Client: The target is the large terminal subunit of a phenylpropionate dioxygenase-like ring-hydroxylating dioxygenase from Nocardioides, or possibly one domain of it: MAEEANMGVSTLHQWFAGQQNMLPHAAAGFAGIFWEQIAQRVNARGWAGYLPTTHDEVFFLRAWLGFEELARSNDEVGETVRDLWHDVRFWLRCSIGRDLTVYESGGLVILLRGLWESLCSADPIQPELAQSLWAAAYSALREDQDSSQAAA

The starting design is a 68-residue minibinder: MREELRERVELLEEVLDLLAIFIDFAEDLIESVKSEVSRERLRKNKERLEEAYDAVYEEYEEVKEELD

Here is the predicted structure of the unmutated complex.
Amino acid sequence: MAEEANMGVSTLHQWFAGQQNMLPHAAAGFAGIFWEQIAQRVNARGWAGYLPTTHDEVFFLRAWLGFEELARSNDEVGETVRDLWHDVRFWLRCSIGRDLTVYESGGLVILLRGLWESLCSADPIQPELAQSLWAAAYSALREDQDSSQAAA
Amino acid sequence: MREELRERVELLEEVLDLLAIFIDFAEDLIESVKSEVSRERLRKNKERLEEAYDAVYEEYEEVKEELD
Repeated sequence: MAEEANMGVSTLHQWFAGQQNMLPHAAAGFAGIFWEQIAQRVNARGWAGYLPTTHDEVFFLRAWLGFEELARSNDEVGETVRDLWHDVRFWLRCSIGRDLTVYESGGLVILLRGLWESLCSADPIQPELAQSLWAAAYSALREDQDSSQAAA
Repeated sequence: MREELRERVELLEEVLDLLAIFIDFAEDLIESVKSEVSRERLRKNKERLEEAYDAVYEEYEEVKEELD
């Protein structure tokens, strides 16, 4: 278990550097599984499900961030990462319940990625603060929806 | 030479452990999802991870035999 927590981006990178035809293959496999875990969490917990809450969920998020780093130097991994974020944008819109402007959608993606990075960093954001920031974004976008409906 | 092989074996063992964790997680998700479309998608993704596992395992066996 402790050794699993020490398996990080560098271990994956070291192996995959010598197995280039398998790297996009493994990345696609993991991405699909990771995304399904997030979908399950969102189905169970709604908006809060986009953030990890257990040690295992953080472990899988760390692994995904490792693939995101590799995407910067591997175009096929990059395609997988872009496809994931395309799906996440769709799920975020569905969670809010209205179309989002490019600025609203972009802002949510930036916030989610930032919270994910911080939760996985050496000096992580407190989970309660991350949840509060994420919840505040939801409330703000829902408040705008309610105001638009009332104005009509 | 022998020290380099030991380091390689350790790296390969770590990668195999990681892939095994991913594969086990995929199996759990396959059992829990309700959509057959999602389940079939998960099966394909698990197969991708298993193919990667097999490739790493083949190299692991070769390096381990060189240590003998």

What does the site look like?

Consultant: It is mostly helical. The target's Phe30, Ile33, Phe59 and Phe60 form a hydrophobic patch beside Gly29 and Gly32, with Trp15, Met22 and the polar His25, Glu36 and Gln37 also exposed to the binder's two helices. Every structure and every effect on binding here is a computed prediction, not a measurement. Each design is compared with the reference, meaning the best so far.

Client: In the binder, Leu11 touches target Thr11 and Gln14, Ala26 touches target Ile33, and Arg41 forms a salt bridge with target Glu36. Do L11F, A26I and R41E together improve or worsen binding?

Consultant: They are predicted to worsen it greatly, and no reliable bound arrangement emerges. Placing a negative charge opposite target Glu36 is a plausible cause, though either bulkier side chain could contribute.

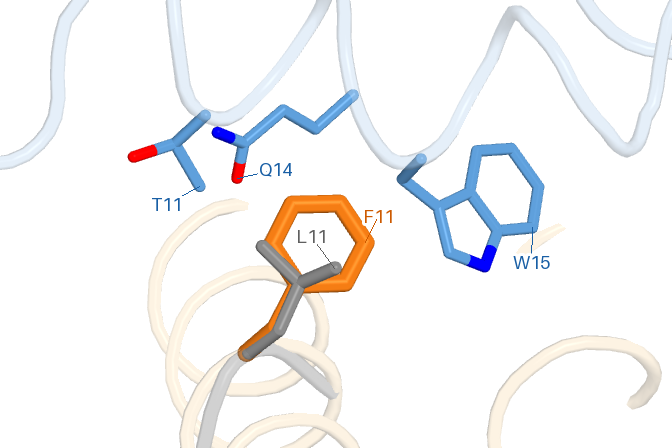
L11F, overlaid on the reference pose near target Thr11, Gln14 and Trp15, with the old side chain gray, the new one orange and target residues blue. Each close-up shows one of several predicted models, with close polar atoms joined by dashes; some don't hold up in repeat predictions, and the text doesn't count them.

Client: Binder Val15 meets target Thr11 and Trp15, Arg48 lies along target His25, Ala28 and Gly29, and Val56 meets target Trp15. Would V15I, R48H and V56T make the binder better?

Consultant: Probably not; the prediction looks worse. Ile15 keeps only target Trp15, His48 keeps only target His25, and Thr56 just grazes that tryptophan. Thinner packing may explain it, but the blame can't be divided.

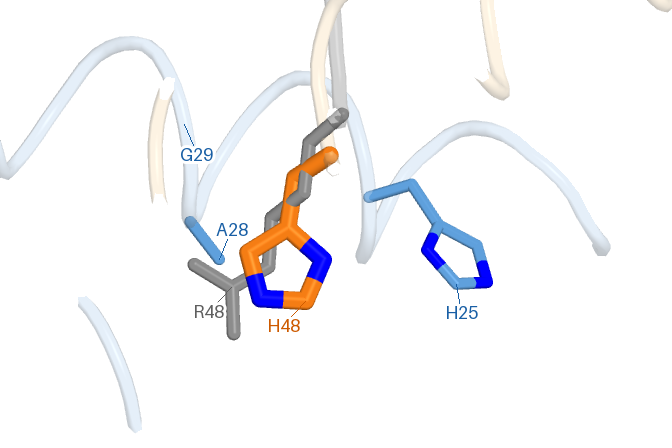
R48H beside target His25, Ala28 and Gly29.

Client: Binder Asn45 rests against target Gly29 and Ile33. Does N45A reduce the binder's hold?

Consultant: Yes, the predicted hold is reduced. Ala45 touches target Gly29 and Gly32 but leaves Ile33. Binder Ile21, Phe22 and Leu29 also lose contact with target Phe59, Ala63 and Ile33, respectively, suggesting that the first helix sits differently.

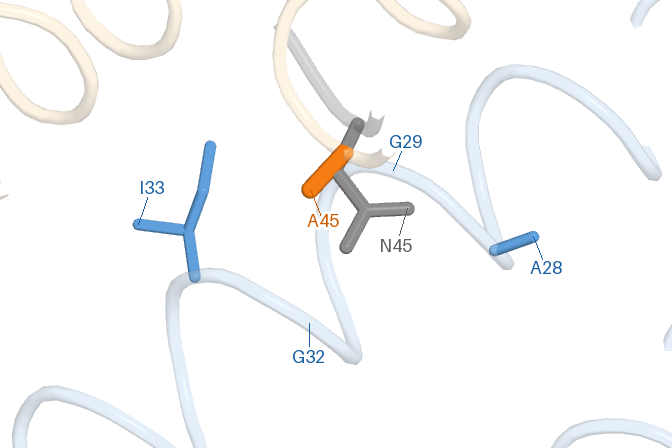
N45A with target Ala28, Gly29, Gly32 and Ile33.

Client: Binder Leu11 meets target Thr11 and Gln14, Asp17 has no lasting partner, and Leu49 covers target Gly29, Phe30 and Ile33. Is the L11I, D17L, L49M version better than the reference?

Consultant: No, it's predicted to be a poorer binder. Ile11 only brushes the target, Leu17 still has no partner, and Met49 loses target Ile33. Binder Ile21 and Leu29 slip off target Phe59 and Ile33, so poorer coverage of the hydrophobic patch may be the cost.

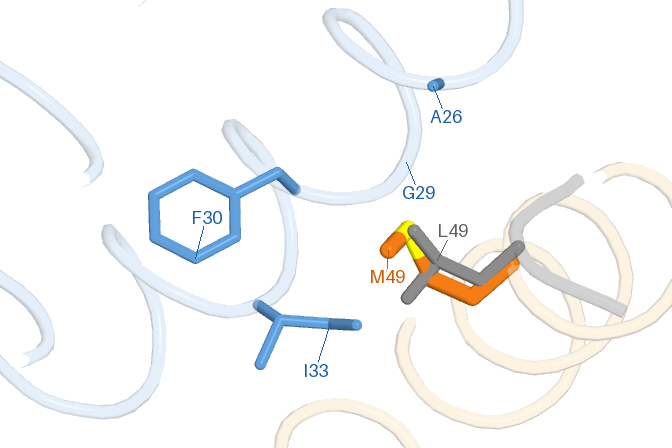
L49M with target Ala26, Gly29, Phe30 and Ile33.

Client: Binder Phe25 sits against target Ile33, Gln37 and Phe60. Sort F25E into one of three bins: stronger binder, weaker binder, or no change.

Consultant: Stronger binder, by a large predicted margin, and it becomes the reference. Glu25 keeps those neighbors and adds a hydrogen bond to target Gln37. The position seems to straddle the patch's edge, where glutamate's methylene groups can lie against nonpolar surface while its carboxylate pairs with an amide, as a phenyl ring cannot.

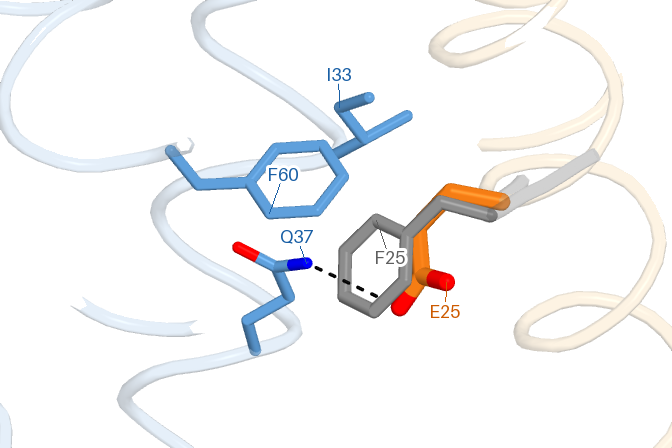
F25E with target Ile33, Gln37 and Phe60.

Client: Binder Arg48 still spans target His25, Ala28 and Gly29. How does R48H alone alter the interaction?

Consultant: It leaves the predicted interaction essentially unaltered, so the reference keeps Arg48. His48 gives up target Ala28 and Gly29 but hydrogen-bonds to His25, while binder Ala52 gains target Ala26. The gains and losses may cancel.

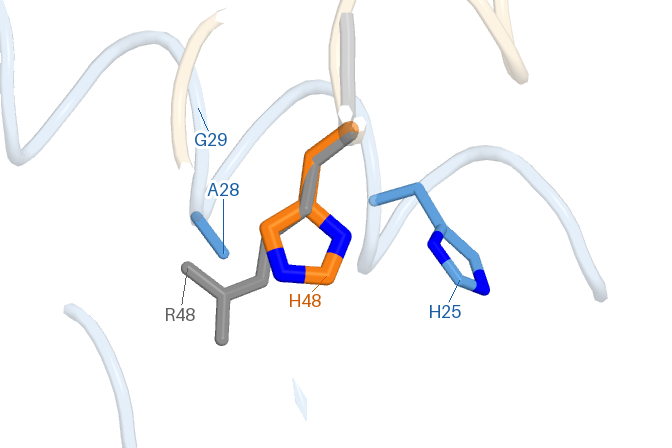
R48H near target His25, Ala28 and Gly29.

Client: Binder Ala26 touches target Ile33, Arg48 has the same partners, and Glu59 hydrogen-bonds to target Gln19. Do A26I, R48M and E59F improve or worsen binding?

Consultant: They worsen predicted binding. Ile26 stays on target Ile33, Met48 loses target Gly29, and Phe59 trades its hydrogen bond for contact with target Trp15. Binder Glu25 also stops packing against target Gln37. The added hydrophobic bulk apparently doesn't repay those losses.

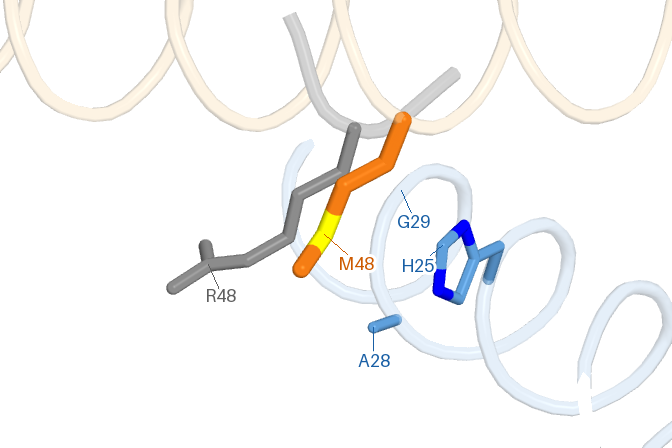
R48M with target His25, Ala28 and Gly29.

Client: Binder Leu29 contacts target Ile33, Glu36 and Gln37, Val33 in the loop touches target Glu36, and Glu51 hydrogen-bonds to target His25. Would L29N, V33I and E51R make the binder better?

Consultant: Probably not; it is predicted to be far worse, with no dependable placement on the target. A short, polar asparagine may cover target Ile33 poorly, but that swap isn't isolated here.

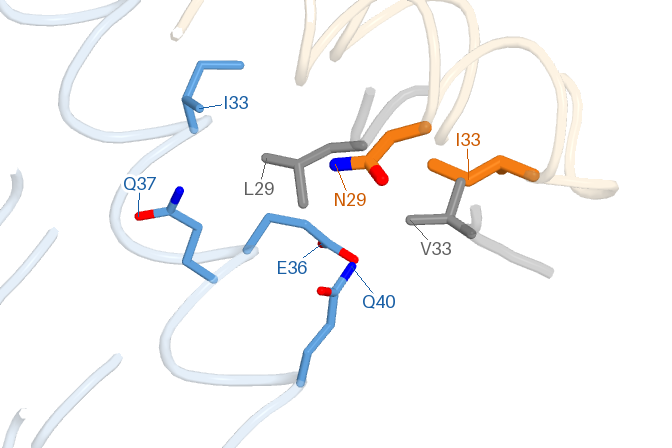
L29N and V33I with target Ile33, Glu36, Gln37 and Gln40.

Client: In this reference, binder Asn45 touches only target Gly29. Does N45D loosen the hold?

Consultant: No, the modelled hold is about the same, and the swap isn't kept. Asp45 touches target Gly29 and Gly32. It is close to asparagine in size, and its charge seems tolerated.

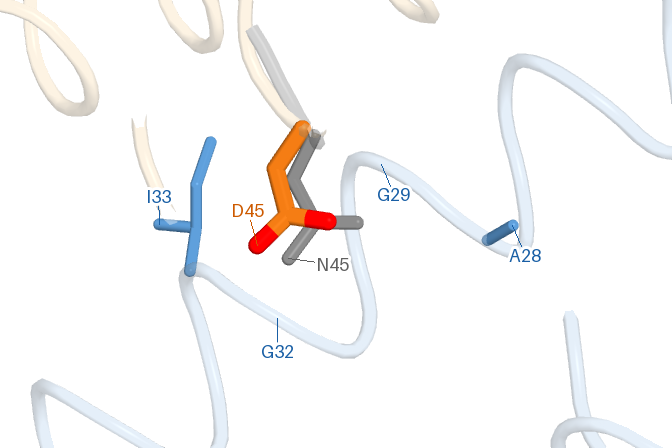
N45D with target Ala28, Gly29, Gly32 and Ile33.

Client: Binder Val15 meets target Thr11 and Trp15, Ala26 meets target Ile33, and Leu29 reaches target Ile33, Glu36 and Gln37. Is the V15N, A26V, L29I version better than the reference?

Consultant: No, it's expected to be a much poorer binder. Asn15 loses target Thr11, Val26 stays on target Ile33, and Ile29 loses target Gln37. Binder Leu11, Glu25 and Arg48 shed packing too. Polarity beside target Trp15, or branching close to the binder's backbone, could unsettle the first helix.

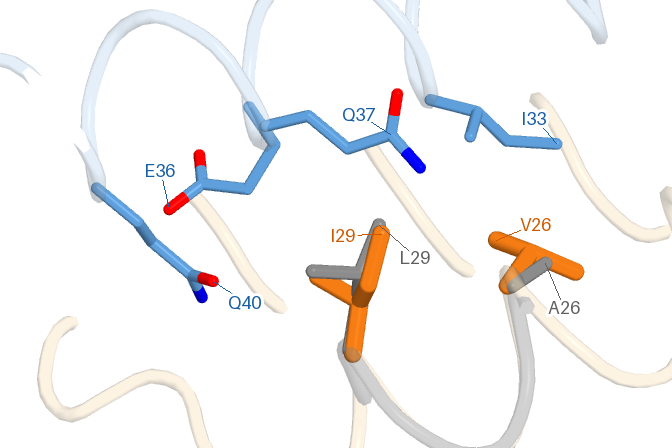
L29I and A26V with target Ile33, Glu36, Gln37 and Gln40.

Client: Binder Ile21 leans on target Phe59, Arg48 on target His25, Ala28 and Gly29, and Glu59 bonds to target Gln19. Which bin for I21E, R48K and E59S: stronger, weaker or no change?

Consultant: Weaker, as predicted. Glu21 still touches target Phe59, Lys48 keeps only target His25, and Ser59 scarcely reaches target Gln19. A charge against an aromatic ring and a lost hydrogen bond are both plausible costs.

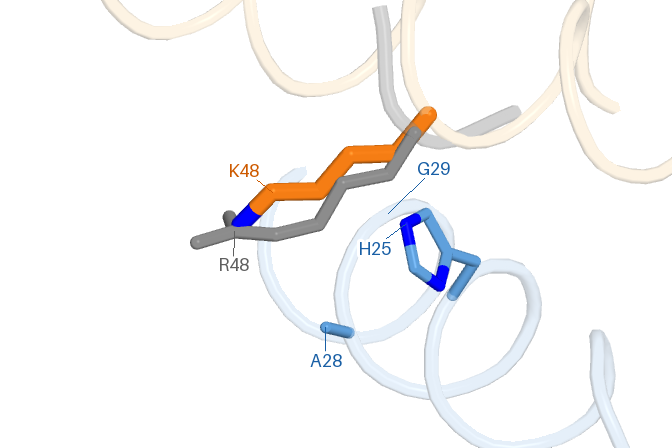
R48K with target His25, Ala28 and Gly29.

Client: Binder Val33 touches target Glu36, Leu42 touches target Ile33 and Glu36, and Arg48 lies as before. How do V33N, L42F and R48T alter the interaction?

Consultant: The computed interaction is greatly diminished. The binder's position is too uncertain for contacts to explain why, though phenylalanine might crowd the space leucine fills.

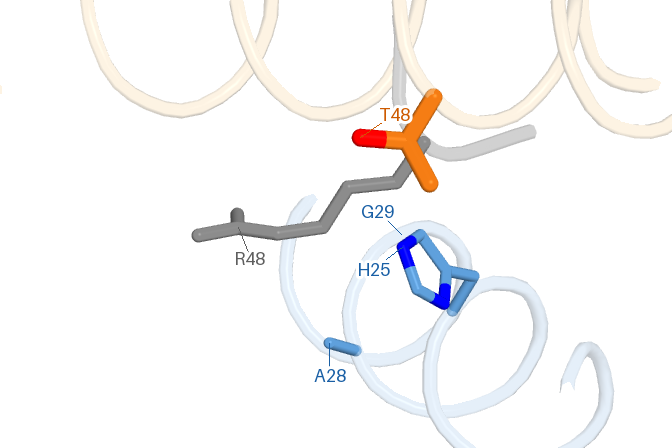
R48T, overlaid on the reference pose, with target His25, Ala28 and Gly29.

Client: Binder Leu49, in the second helix, now rests on target Ala26 and Gly29. Does L49P improve or worsen binding?

Consultant: It worsens predicted binding sharply. Pro49 touches target Phe30 instead. Despite some gains elsewhere, binder Glu25, Leu29 and Val33 lose packing against target Gln37, Ile33 and Glu36, respectively. Proline lacks both leucine's reach and a backbone hydrogen-bond donor, so it probably leaves a gap and distorts the helix.

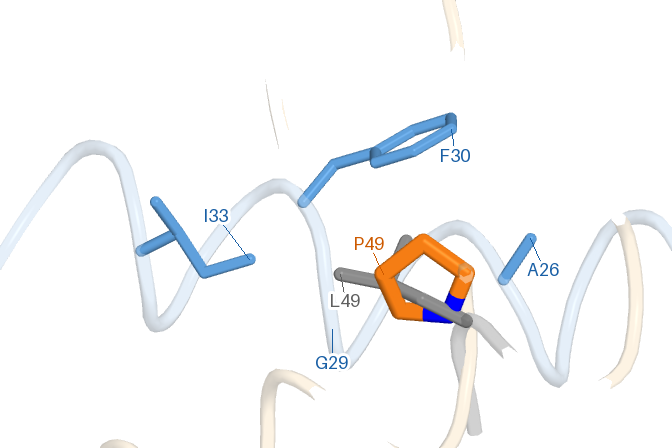
L49P with target Ala26, Gly29, Phe30 and Ile33.

Client: Binder Arg48 spans target His25, Ala28 and Gly29, Glu51 bonds to target His25, and Ala55 grazes target Gln19 and Met22. Would R48H, E51K and A55I make the binder better?

Consultant: Probably, yes; the prediction improves, and all three join F25E in the reference. His48 hydrogen-bonds to target His25 and touches Ala28, Lys51 lies against that same histidine, and Ile55 reaches the target's loop at Asn21 and Met22. Since R48H alone looks neutral, the gain likely involves the other swaps, perhaps through isoleucine filling space that alanine leaves open.

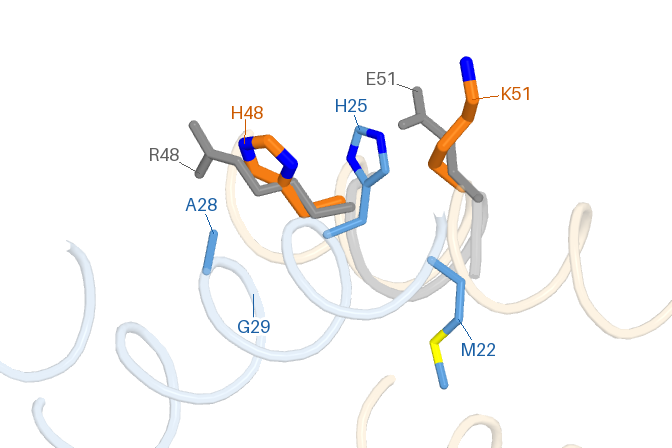
R48H and E51K with target Met22, His25, Ala28 and Gly29.

Client: Binder Glu14 and Ser32 hydrogen-bond to target Thr11 and Gln40, respectively, and Phe22 nestles among target Phe30, Phe59, Phe60 and Ala63. Do E14P, F22L and S32N reduce the hold?

Consultant: Yes, the predicted hold falls steeply, and no trustworthy complex results. Proline may disrupt the first helix, and leucine may underfill the aromatic pocket, but these effects can't be separated.

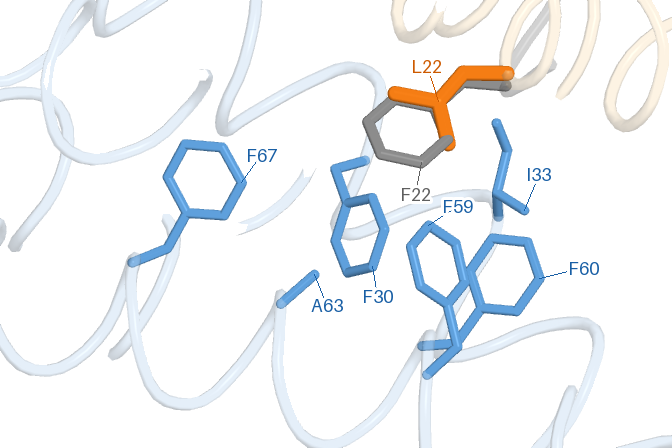
F22L with target Phe30, Ile33, Phe59, Phe60, Ala63 and Phe67.

Client: Binder Val15 touches target Thr11 and Trp15, Ser38 has no consistent partner, and Asn45 faces target Gly29 and Gly32. Is the V15I, S38R, N45A version better than the reference?

Consultant: Yes, it's predicted to be the better binder and becomes the reference. Ile15 touches target Trp15, Arg38 makes a salt bridge with target Glu36, and Ala45 stays against both glycines. Binder Arg41 also gains target Trp35. The new charge pair is an attractive explanation, though unproven. N45A alone is unfavorable in the starting design, so it is either offset here or suited to its new surroundings.

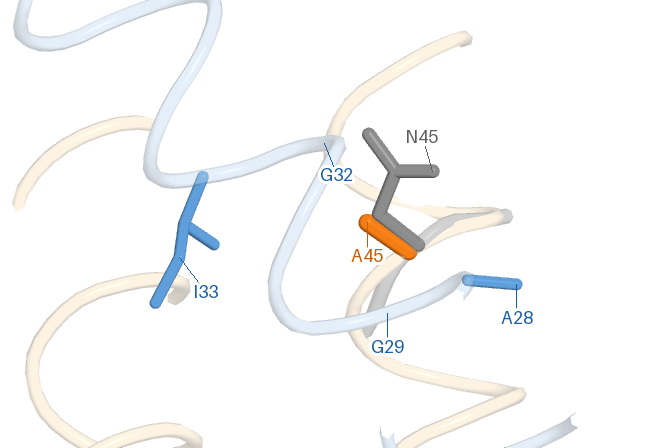
N45A beside target Ala28, Gly29, Gly32 and Ile33.

Client: Binder Leu11 only skims target Trp15, Leu19 skims target Ala26, and Ile55 contacts target Asn21 and Met22. Where do L11F, L19F and I55V fall: stronger, weaker or no change?

Consultant: Weaker, in the prediction. Phe11 reaches target Thr11, Gln14 and Trp15, and Phe19 reaches target Leu12, Trp15, Phe16 and Ala26. However, Val55 loses target Asn21, and binder Ala52 leaves target Met22, His25 and Ala26. The rings may gain their contacts at the expense of the second helix, or the shorter valine may loosen it.

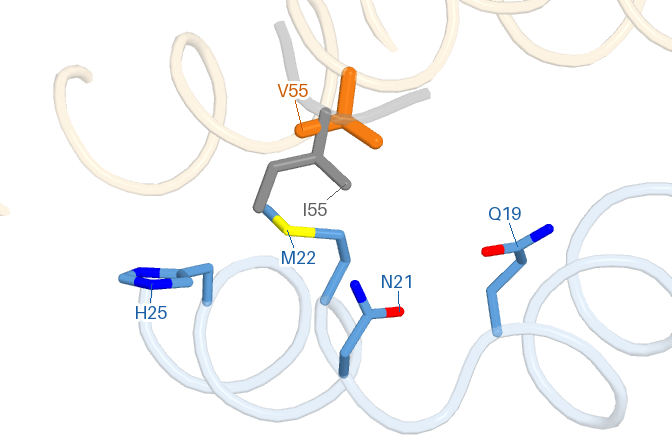
I55V with target Gln19, Asn21, Met22 and His25.

Client: Binder Leu49 now touches just target Gly29. How does L49A alter the interaction?

Consultant: The predicted interaction is severely diminished, with no convincing bound position. That modest contact hardly explains so large an effect. Leucine may fill space over the glycine and brace the binder's own helices. Alanine favors helices, so side-chain shape seems to matter here.

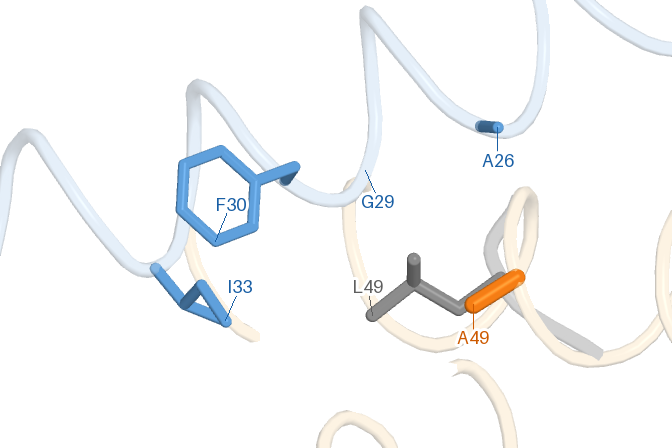
L49A, overlaid on the reference pose, with target Ala26, Gly29, Phe30 and Ile33.

Client: Which design comes out best overall?

Consultant: The one carrying V15I, F25E, S38R, N45A, R48H, E51K and A55I. It has a confidently modelled interface and is predicted to bind far better than the start: MREELRERVELLEEILDLLAIFIDEAEDLIESVKSEVRRERLRKAKEHLEKAYDIVYEEYEEVKEELD

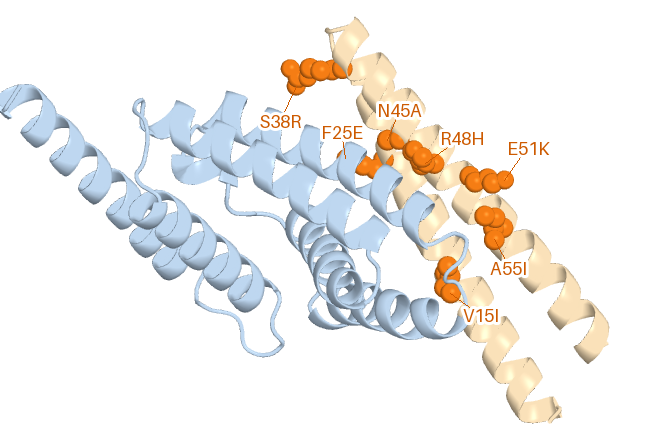
The whole final complex, with the target pale blue, the binder pale orange and side chains that differ from the start as orange spheres.

Client: What does this target want from a binder?

Consultant: The predictions favor a hydrophobic center with matched polar edges. In the center, binder Phe22 sits among the target's phenylalanines, Leu18 and Ile21 cover target Phe59, and Leu29 and Leu42 flank target Ile33. Single swaps give the clearest support for leucine at binder position 49, over target Gly29, and glutamate at 25, bonding to target Gln37.

Grouped swaps lend less specific support to binder Arg38 opposite target Glu36, His48 and Lys51 around target His25, and Ile55 against target Asn21 and Met22. The best design also keeps an aliphatic residue at binder position 15 against target Trp15, a compact one at 45 facing the glycines, and Glu59 bonded to target Gln19.

The predictions disfavor proline in the helices and shrinking binder Leu49. More tentatively, they disfavor negative charge facing target Glu36, polar replacements at binder positions 15, 21 and 29, and added bulk that gains contacts in one place while losing them in another.